# Shaping a nanobody against ribosomal protein L23

The starting design is a 123-residue nanobody whose binding loops, CDR1, CDR2 and CDR3, sit against helices and neighboring loops of chloroplastic 50S ribosomal protein L23. Nothing here is measured: all structures and effects on binding are computed predictions.

Target: MKKIEDNNTLVFIVDIRADKKKIKDAVKKMYDIQTKKVNFLIRPDGTKKAYVRLTPDYDALDVAKNIGII

Starting binder: EVQLVESGGGLVQAGGSLRLSCAASGFTFSGTMMGWYRQAPGKQRVVVASINVKGKTDYSNSVKGRFTISRDNAKNTVYLQMNSLKPEDTAVYYCAKFSLRSIYYGGDDFDYWGQGTQVTVSS

A model of the two together, with the target as the first chain:
């Protein structure tokens, strides 16, 4: 289980060059949702994960289903 | 696999109208931001319109007020209604799906493109 349900957080694979502001702006543009915080994790294979915490007026599980994030 | 198939292009006189369609498959269409690009001969491919998952639209200044992008999630189809066409609108028009990468790194990083449909506007 991803952290979606526990932390109201969506997880994305993003470009290594991504910064937090660009991710917040992109998520708003693509999905029209508000984000509270973005954190990154870089995996050993060089891929970067963005952990995007949503504001309380959004439910991460519902959003994930609507946009096709398993 | 992702497939994007554009249609509706053709030859039209200046001031005329065309409606482009893009049939999409192989991904969750309703959860994907979609767009239209065009490439004139010898020019770079540029974004002309985009529509996000909530239906919010954005347009380049050159087409604002004349073109309308829309989507039909039940048919997995995105449209571009082009009105008041000008000779400078002559180009191959491409349907594309956006990713997070393509949004913040520009048009050359888009994930998938259709084959394009030719629009020719005679003066």
């Amino acid at each position: 289980m991803k952290k979606i349900e526990d932390n109201n957080t969506l997880v994305f694979i993003v470009d290594i060059r991504a910064d937090k502001k660009k991710i917040k702006d992109a998520v708003k543009k693509m999905y029209d949702i508000q984000t509270k915080k973005v954190n990154f994790l870089i995996r050993p294979d060089g891929t970067k994960k963005a952990y995007v915490r949503l504001t309380p007026d959004y439910d991460a599980l519902d959003v994930a289903k609507n946009i096709g994030i398993i | 696999e992702v497939q994007l198939v554009e249609s509706g292009g053709g030859l039209v006189q200046a001031g005329g109208s065309l409606r482009l369609s893009c049939a999409a498959s192989g991904f969750t269409f309703s959860g994907t931001m979609m767009g239209w690009y065009r490439q004139a001969p010898g020019k770079q491919r540029v974004v002309v319109a985009s529509i996000n998952v909530k239906g919010k639209t954005d347009y380049s200044n050159s087409v604002k007020g004349r073109f309308t992008i829309s989507r039909d999630n039940a048919k997995n189809t995105v449209y571009l209604q082009m009105n008041s066409l000008k000779p400078e609108d002559t180009a191959v028009y491409y349907c594309a799906k956006f990713s997070l990468r393509s949004i913040y790194y520009g048009g050359d990083d888009f994930d998938y493109w259709g084959q394009g449909t030719q629009v020719t506007v005679s003066s």

Residues are numbered sequentially along each chain, not by an antibody scheme. Binder M33, N52, V53, L100 and I103 gather around M30 on a target helix, while binder R101, Y104 and Y105 meet the target loop around D15. Every edit is made to the binder, on the running best.

## CDR3 and the surrounding rim

Trial 1. Binder G31 grazes target Y31 and I67; binder Y105 lies against target D15 and R17 and hydrogen-bonds to the backbone of R17 and A18. Would G31L with Y105N make predicted binding worse or better?

Result: Worse. No reliable pose emerges, though asparagine may be too short to replace the ring's packing.

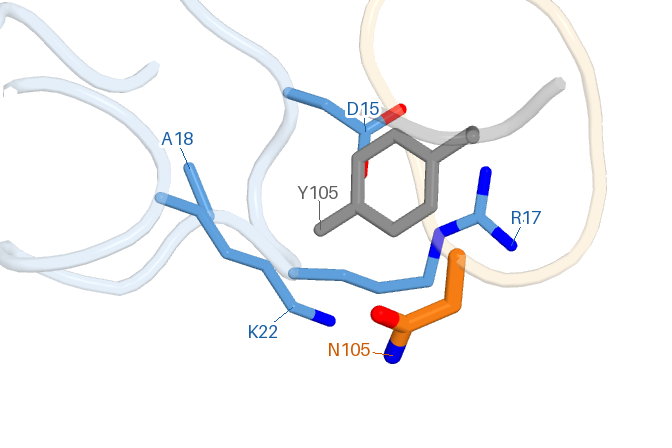
Y105N overlaid on the earlier pose, with the old side chain gray, the new one orange and target D15, R17, A18 and K22 blue. Dashes in these pictures mark polar contacts in a single prediction; the text counts only contacts that most of the models share.

Trial 2. Binder S99 brushes target M30, and binder R101 forms a salt bridge with target D15. Do S99L and R101V reduce affinity?

Result: Yes, predicted affinity drops sharply. The pose is uncertain, but valine cannot form the salt bridge, and leucine may crowd its neighbors.

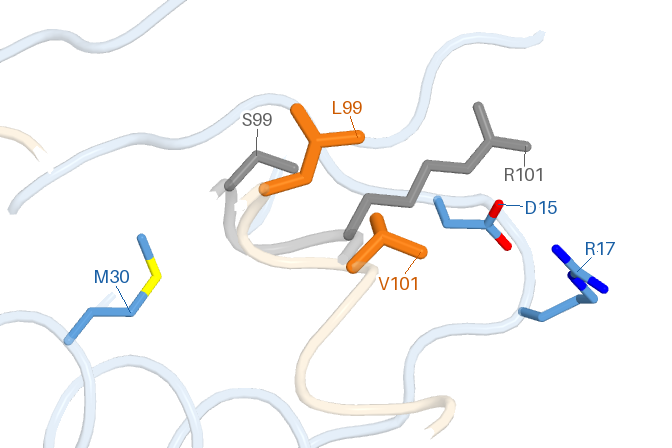
S99L and R101V beside target D15, R17 and M30.

Trial 3. Binder F98 scarcely reaches target M30, while binder L100 nestles against target F12, A26 and M30. Which way does binding change with F98L and L100V?

Result: Downward: modelled binding deteriorates. The new contacts are unresolved; valine may reach this hydrophobic patch less well.

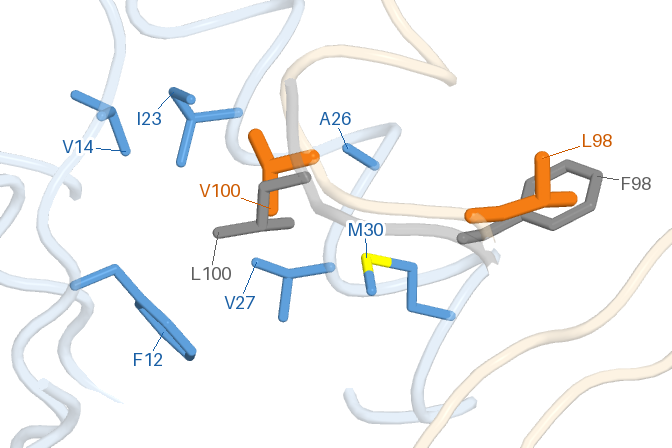
F98L and L100V near target F12, A26, V27 and M30.

Trial 4. Binder K54 rests on target D32, and binder R101 pairs with target D15. If the running best acquires K54R and R101G, where does binding move?

Result: Downward, the prediction says, with no dependable pose. K54R keeps its charge, whereas R101G removes one and may loosen CDR3.

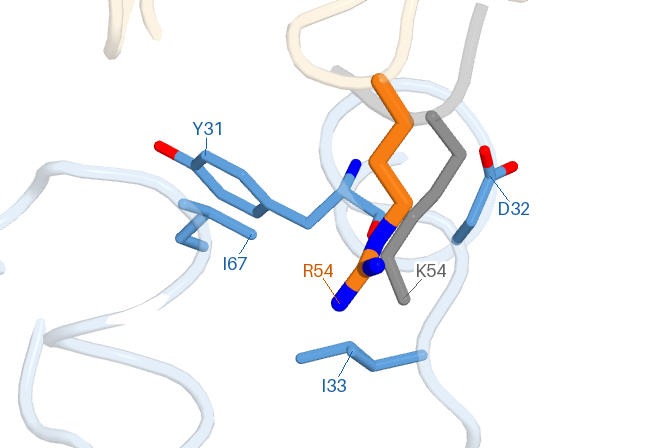
K54R beside target Y31 and D32.

Trial 5. Binder G31 skims target Y31 and I67, and binder L100 covers the patch around target F12. Do G31W and L100V leave binding intact?

Result: No, they impair predicted binding, and the pose is unclear. Suspicion again falls on L100V, though tryptophan's bulk could also interfere.

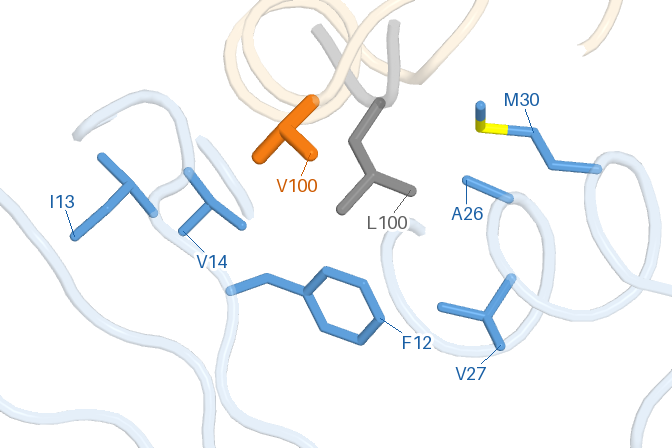
L100V overlaid on the earlier pose, near target F12, A26 and M30.

Trial 6. Binder Y104 touches target A18, K22, I23, A26 and D15, whose backbone it hydrogen-bonds; binder D109 has no stable contact. Would Y104M with D109I make binding worse or better?

Result: Worse, as computed, with no trustworthy pose. Methionine lacks tyrosine's ring and hydroxyl, which plausibly matters here.

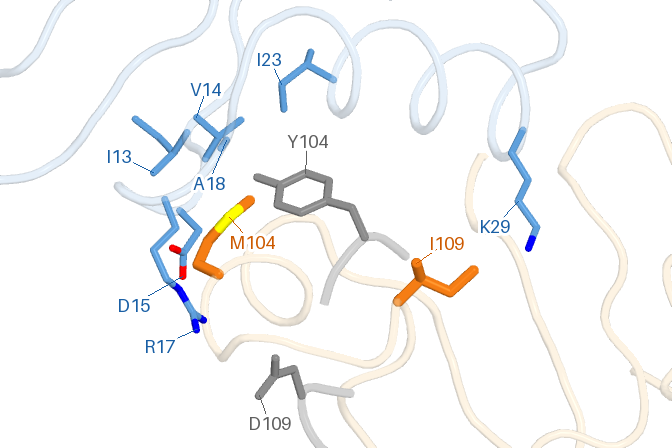
Y104M and D109I overlaid on the earlier pose, with target D15, A18, I23 and K29.

Trial 7. Binder G31 lightly touches target Y31 and I67, as binder F98 does target M30. Do G31M and F98V reduce affinity?

Result: Yes, predicted affinity decreases. No firm pose emerges, and such faint original contacts do not explain the loss.

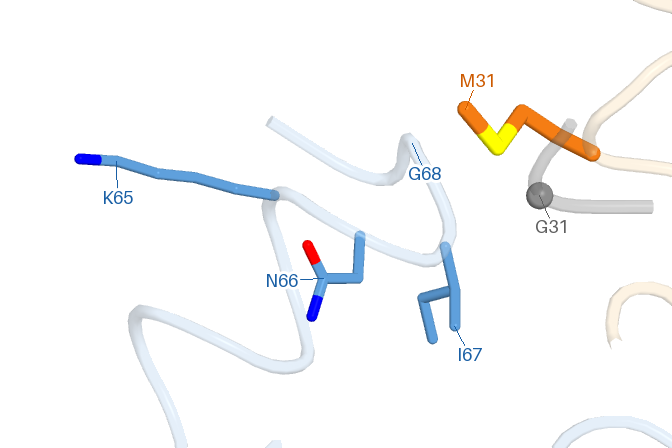
G31M near target N66, I67 and G68.

## The target helix and the loop before it

Trial 8. Binder V53 touches target Y31 and shares a backbone hydrogen bond with target M30; binder Y105 bonds to the backbone of target R17 and A18. Which way does binding change with V53T and Y105L?

Result: Upward: predicted binding improves, and both edits are kept. T53 retains valine's contacts and adds a hydrogen bond to the target M30 backbone, a possible source of the gain. L105 gives up tyrosine's hydrogen bonds but still lies against target D15 and R17, and binder Y104 now reaches target V14.

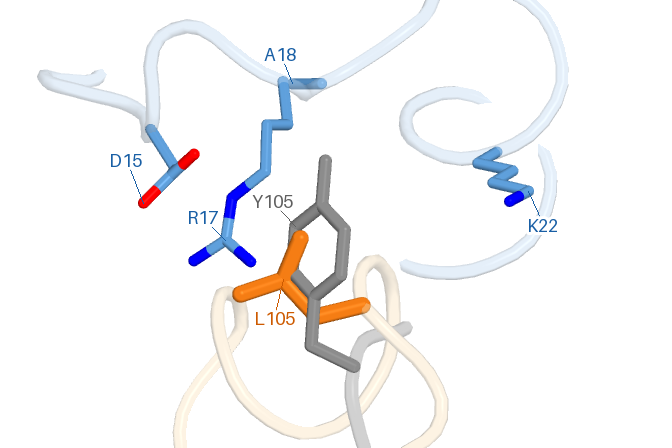
Y105L beside target D15, R17 and A18.

Trial 9. Binder T53 bonds to target M30, and binder I103 leans on target A26 and M30. If the running best acquires T53V and I103V, where does binding move?

Result: Downward, by prediction. The threonine's added bond disappears, V103 trades target M30 for K22, and binder R101 loses its salt bridge. Any of these could contribute.

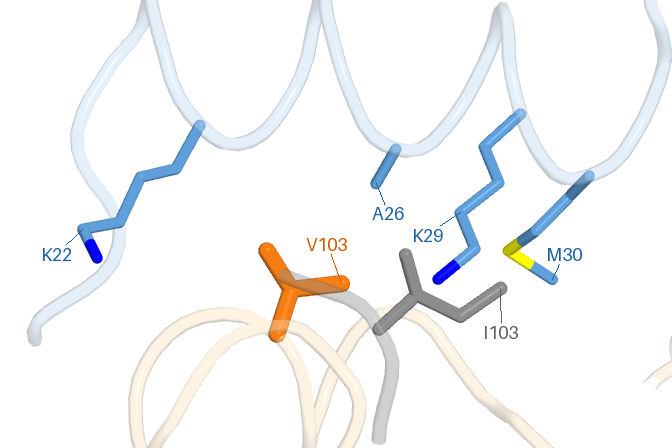
I103V near target K22, A26 and M30.

## CDR1 and CDR2 at the helix end

Trial 10. Binder G31 skirts target M30, Y31, N66 and I67; binder N52 touches target M30 and hydrogen-bonds to the K29 backbone. Do G31L and N52W leave binding intact?

Result: No, predicted binding suffers badly, without a settled pose. Tryptophan probably cannot reproduce asparagine's compact polar fit.

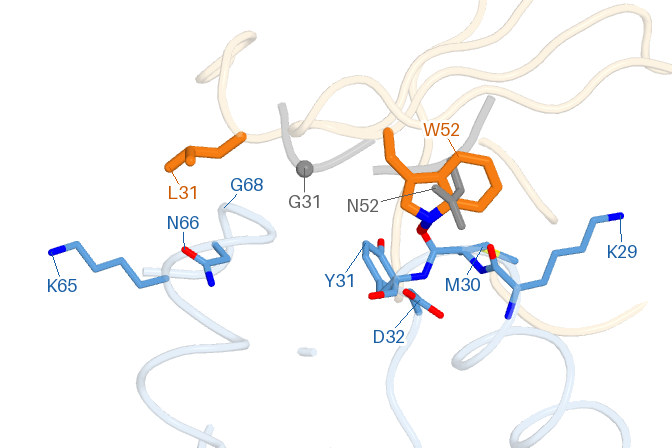
G31L and N52W near target K29, M30, Y31 and N66.

Trial 11. Binder S30 just reaches target N66, and binder K54 rests on target D32. Would S30I with K54V make binding worse or better?

Result: Better, as modelled, and both edits join the running best. Binder I30 settles against target I67, and V54 keeps the D32 contact. Added hydrophobic contact may help, and lysine's charge appears dispensable.

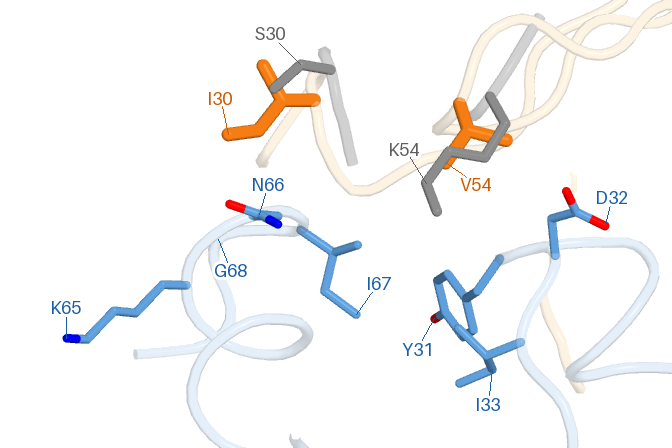
S30I and K54V near target D32, N66 and I67.

## CDR3 and its neighbors along the helix

Trial 12. Binder Y104 bonds to the target D15 backbone and touches V14, A18, K22 and I23; binder L105 covers target D15 and R17. Do Y104F and L105G reduce affinity?

Result: Yes, computed affinity decreases. F104 touches only target D15 and R17, G105 makes no lasting contact, and binder R101 loses its salt bridge while reaching target I13. The hydroxyl and the leucine may help hold CDR3 in place.

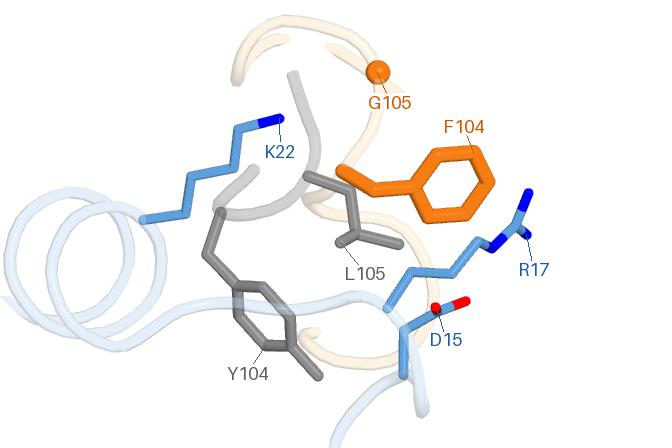
Y104F and L105G near target D15, R17 and K22, with the old binder overlaid on the new pose.

Trial 13. Binder F98 and S99 only graze target M30. Which way does binding change with F98L and S99T?

Result: Upward: predicted binding improves, and both edits carry forward. Contact remains marginal and does not explain the gain. F98L also appears in trial 3, which strengthens the suspicion of L100V there.

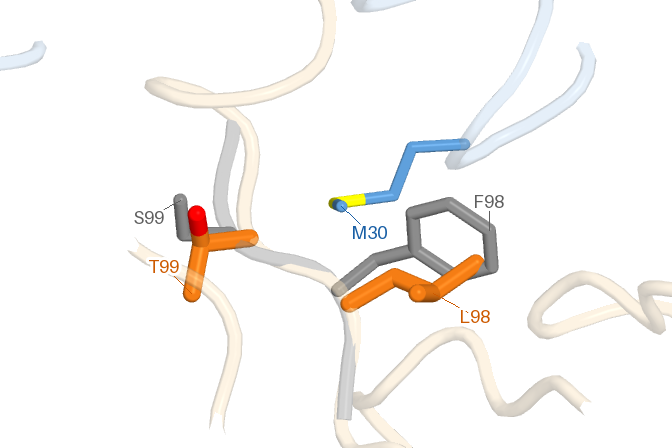
F98L and S99T beside target M30.

Trial 14. Binder M33 lies across target K29 and M30, and binder L105 across target D15 and R17. If the running best acquires M33I and L105D, where does binding move?

Result: Steeply downward in the prediction, with no reliable pose. Aspartate may repel target D15, and branched isoleucine may lack methionine's reach.

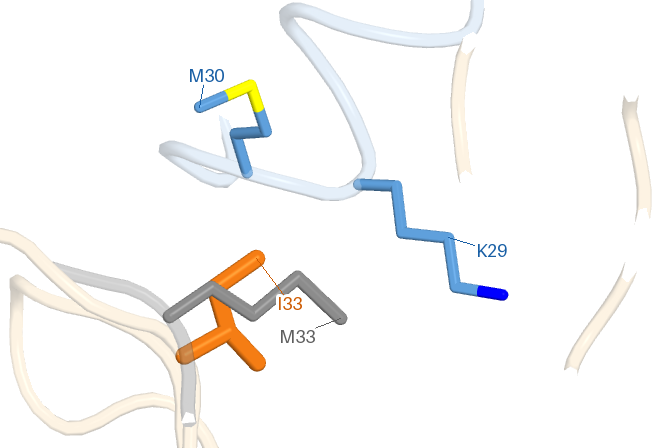
M33I beside target K29 and M30.

Trial 15. Binder L100 contacts target F12, A26, V27 and M30, while binder Y104 bonds to the target D15 backbone. Do L100T and Y104W leave binding intact?

Result: No, modelled binding is far weaker and the pose uncertain. Threonine brings polarity to a hydrophobic patch, and tryptophan may not fit tyrosine's site.

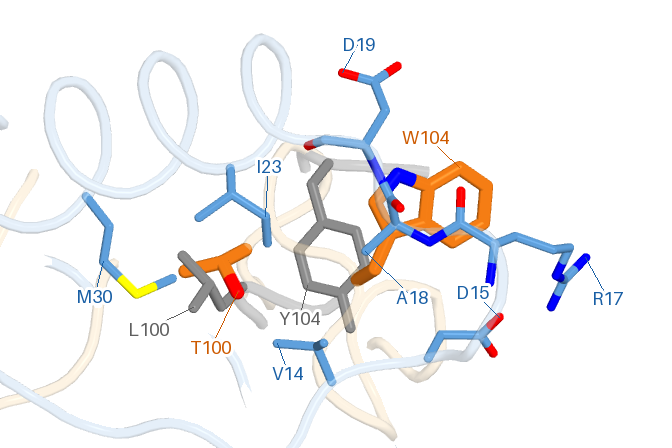
L100T and Y104W overlaid on the earlier pose, near target D15, A18, I23 and M30.

Trial 16. Binder T53 bonds to target M30 and touches Y31; binder T99 brushes target M30. Would T53I with T99I make binding worse or better?

Result: Much worse, by prediction. I99 still only brushes target M30. I53 keeps target Y31 but loses its hydrogen bonding to M30, even the backbone link that valine makes, suggesting that extra bulk displaces CDR2.

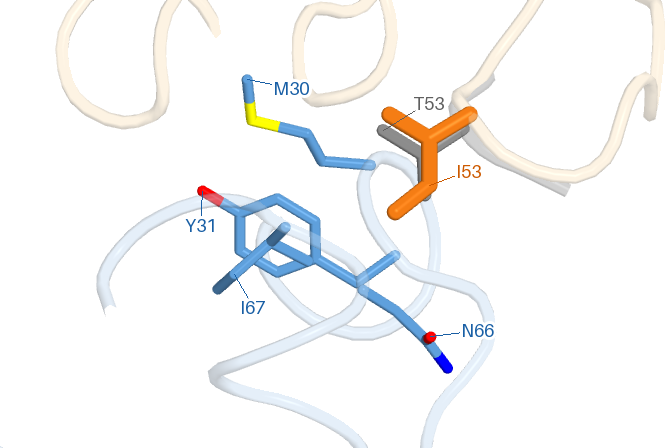
T53I near target M30 and Y31.

Trial 17. Binder T99 skims target M30, and binder R101 pairs with target D15 near the like-charged R17. Do T99L and R101K reduce affinity?

Result: Yes, predicted affinity falls greatly. K101 keeps the salt bridge and binder I30 gains target G68, so contacts leave the loss unexplained. Every trial placing leucine or isoleucine at binder position 99 fares far worse, hinting at limited room.

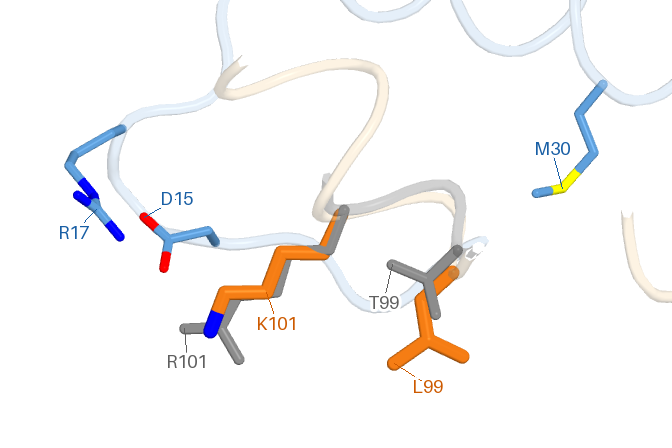
T99L and R101K near target D15, R17 and M30.

## The whole interface

The overall best comes from trial 13. It carries S30I, V53T, K54V, F98L, S99T and Y105L, and is predicted to bind far better than the start.

Final binder: EVQLVESGGGLVQAGGSLRLSCAASGFTFIGTMMGWYRQAPGKQRVVVASINTVGKTDYSNSVKGRFTISRDNAKNTVYLQMNSLKPEDTAVYYCAKLTLRSIYLGGDDFDYWGQGTQVTVSS

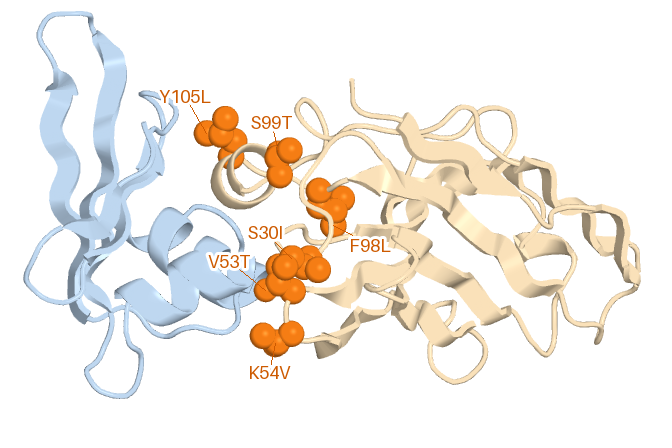
The final complex, with the target pale blue, the binder pale orange and side chains that differ from the start as orange spheres.

Because the edits come in pairs, preferences at single positions remain inferences. Around target M30, the predictions favor hydrophobic packing from binder M33, L100 and I103, with small polar N52 and T53 bonding to the target backbone. At the target D15 loop, they favor binder R101 for its salt bridge, Y104 for its ring and hydroxyl, and leucine at 105. Toward the binder's rim, they favor hydrophobic I30 and V54, with L98 and T99 at the base of CDR3.

The predictions discourage enlarging binder G31 or N52, placing larger hydrophobic side chains at 53 or 99, shortening L100, replacing R101 or Y104, and putting glycine or a short polar or acidic residue at 105.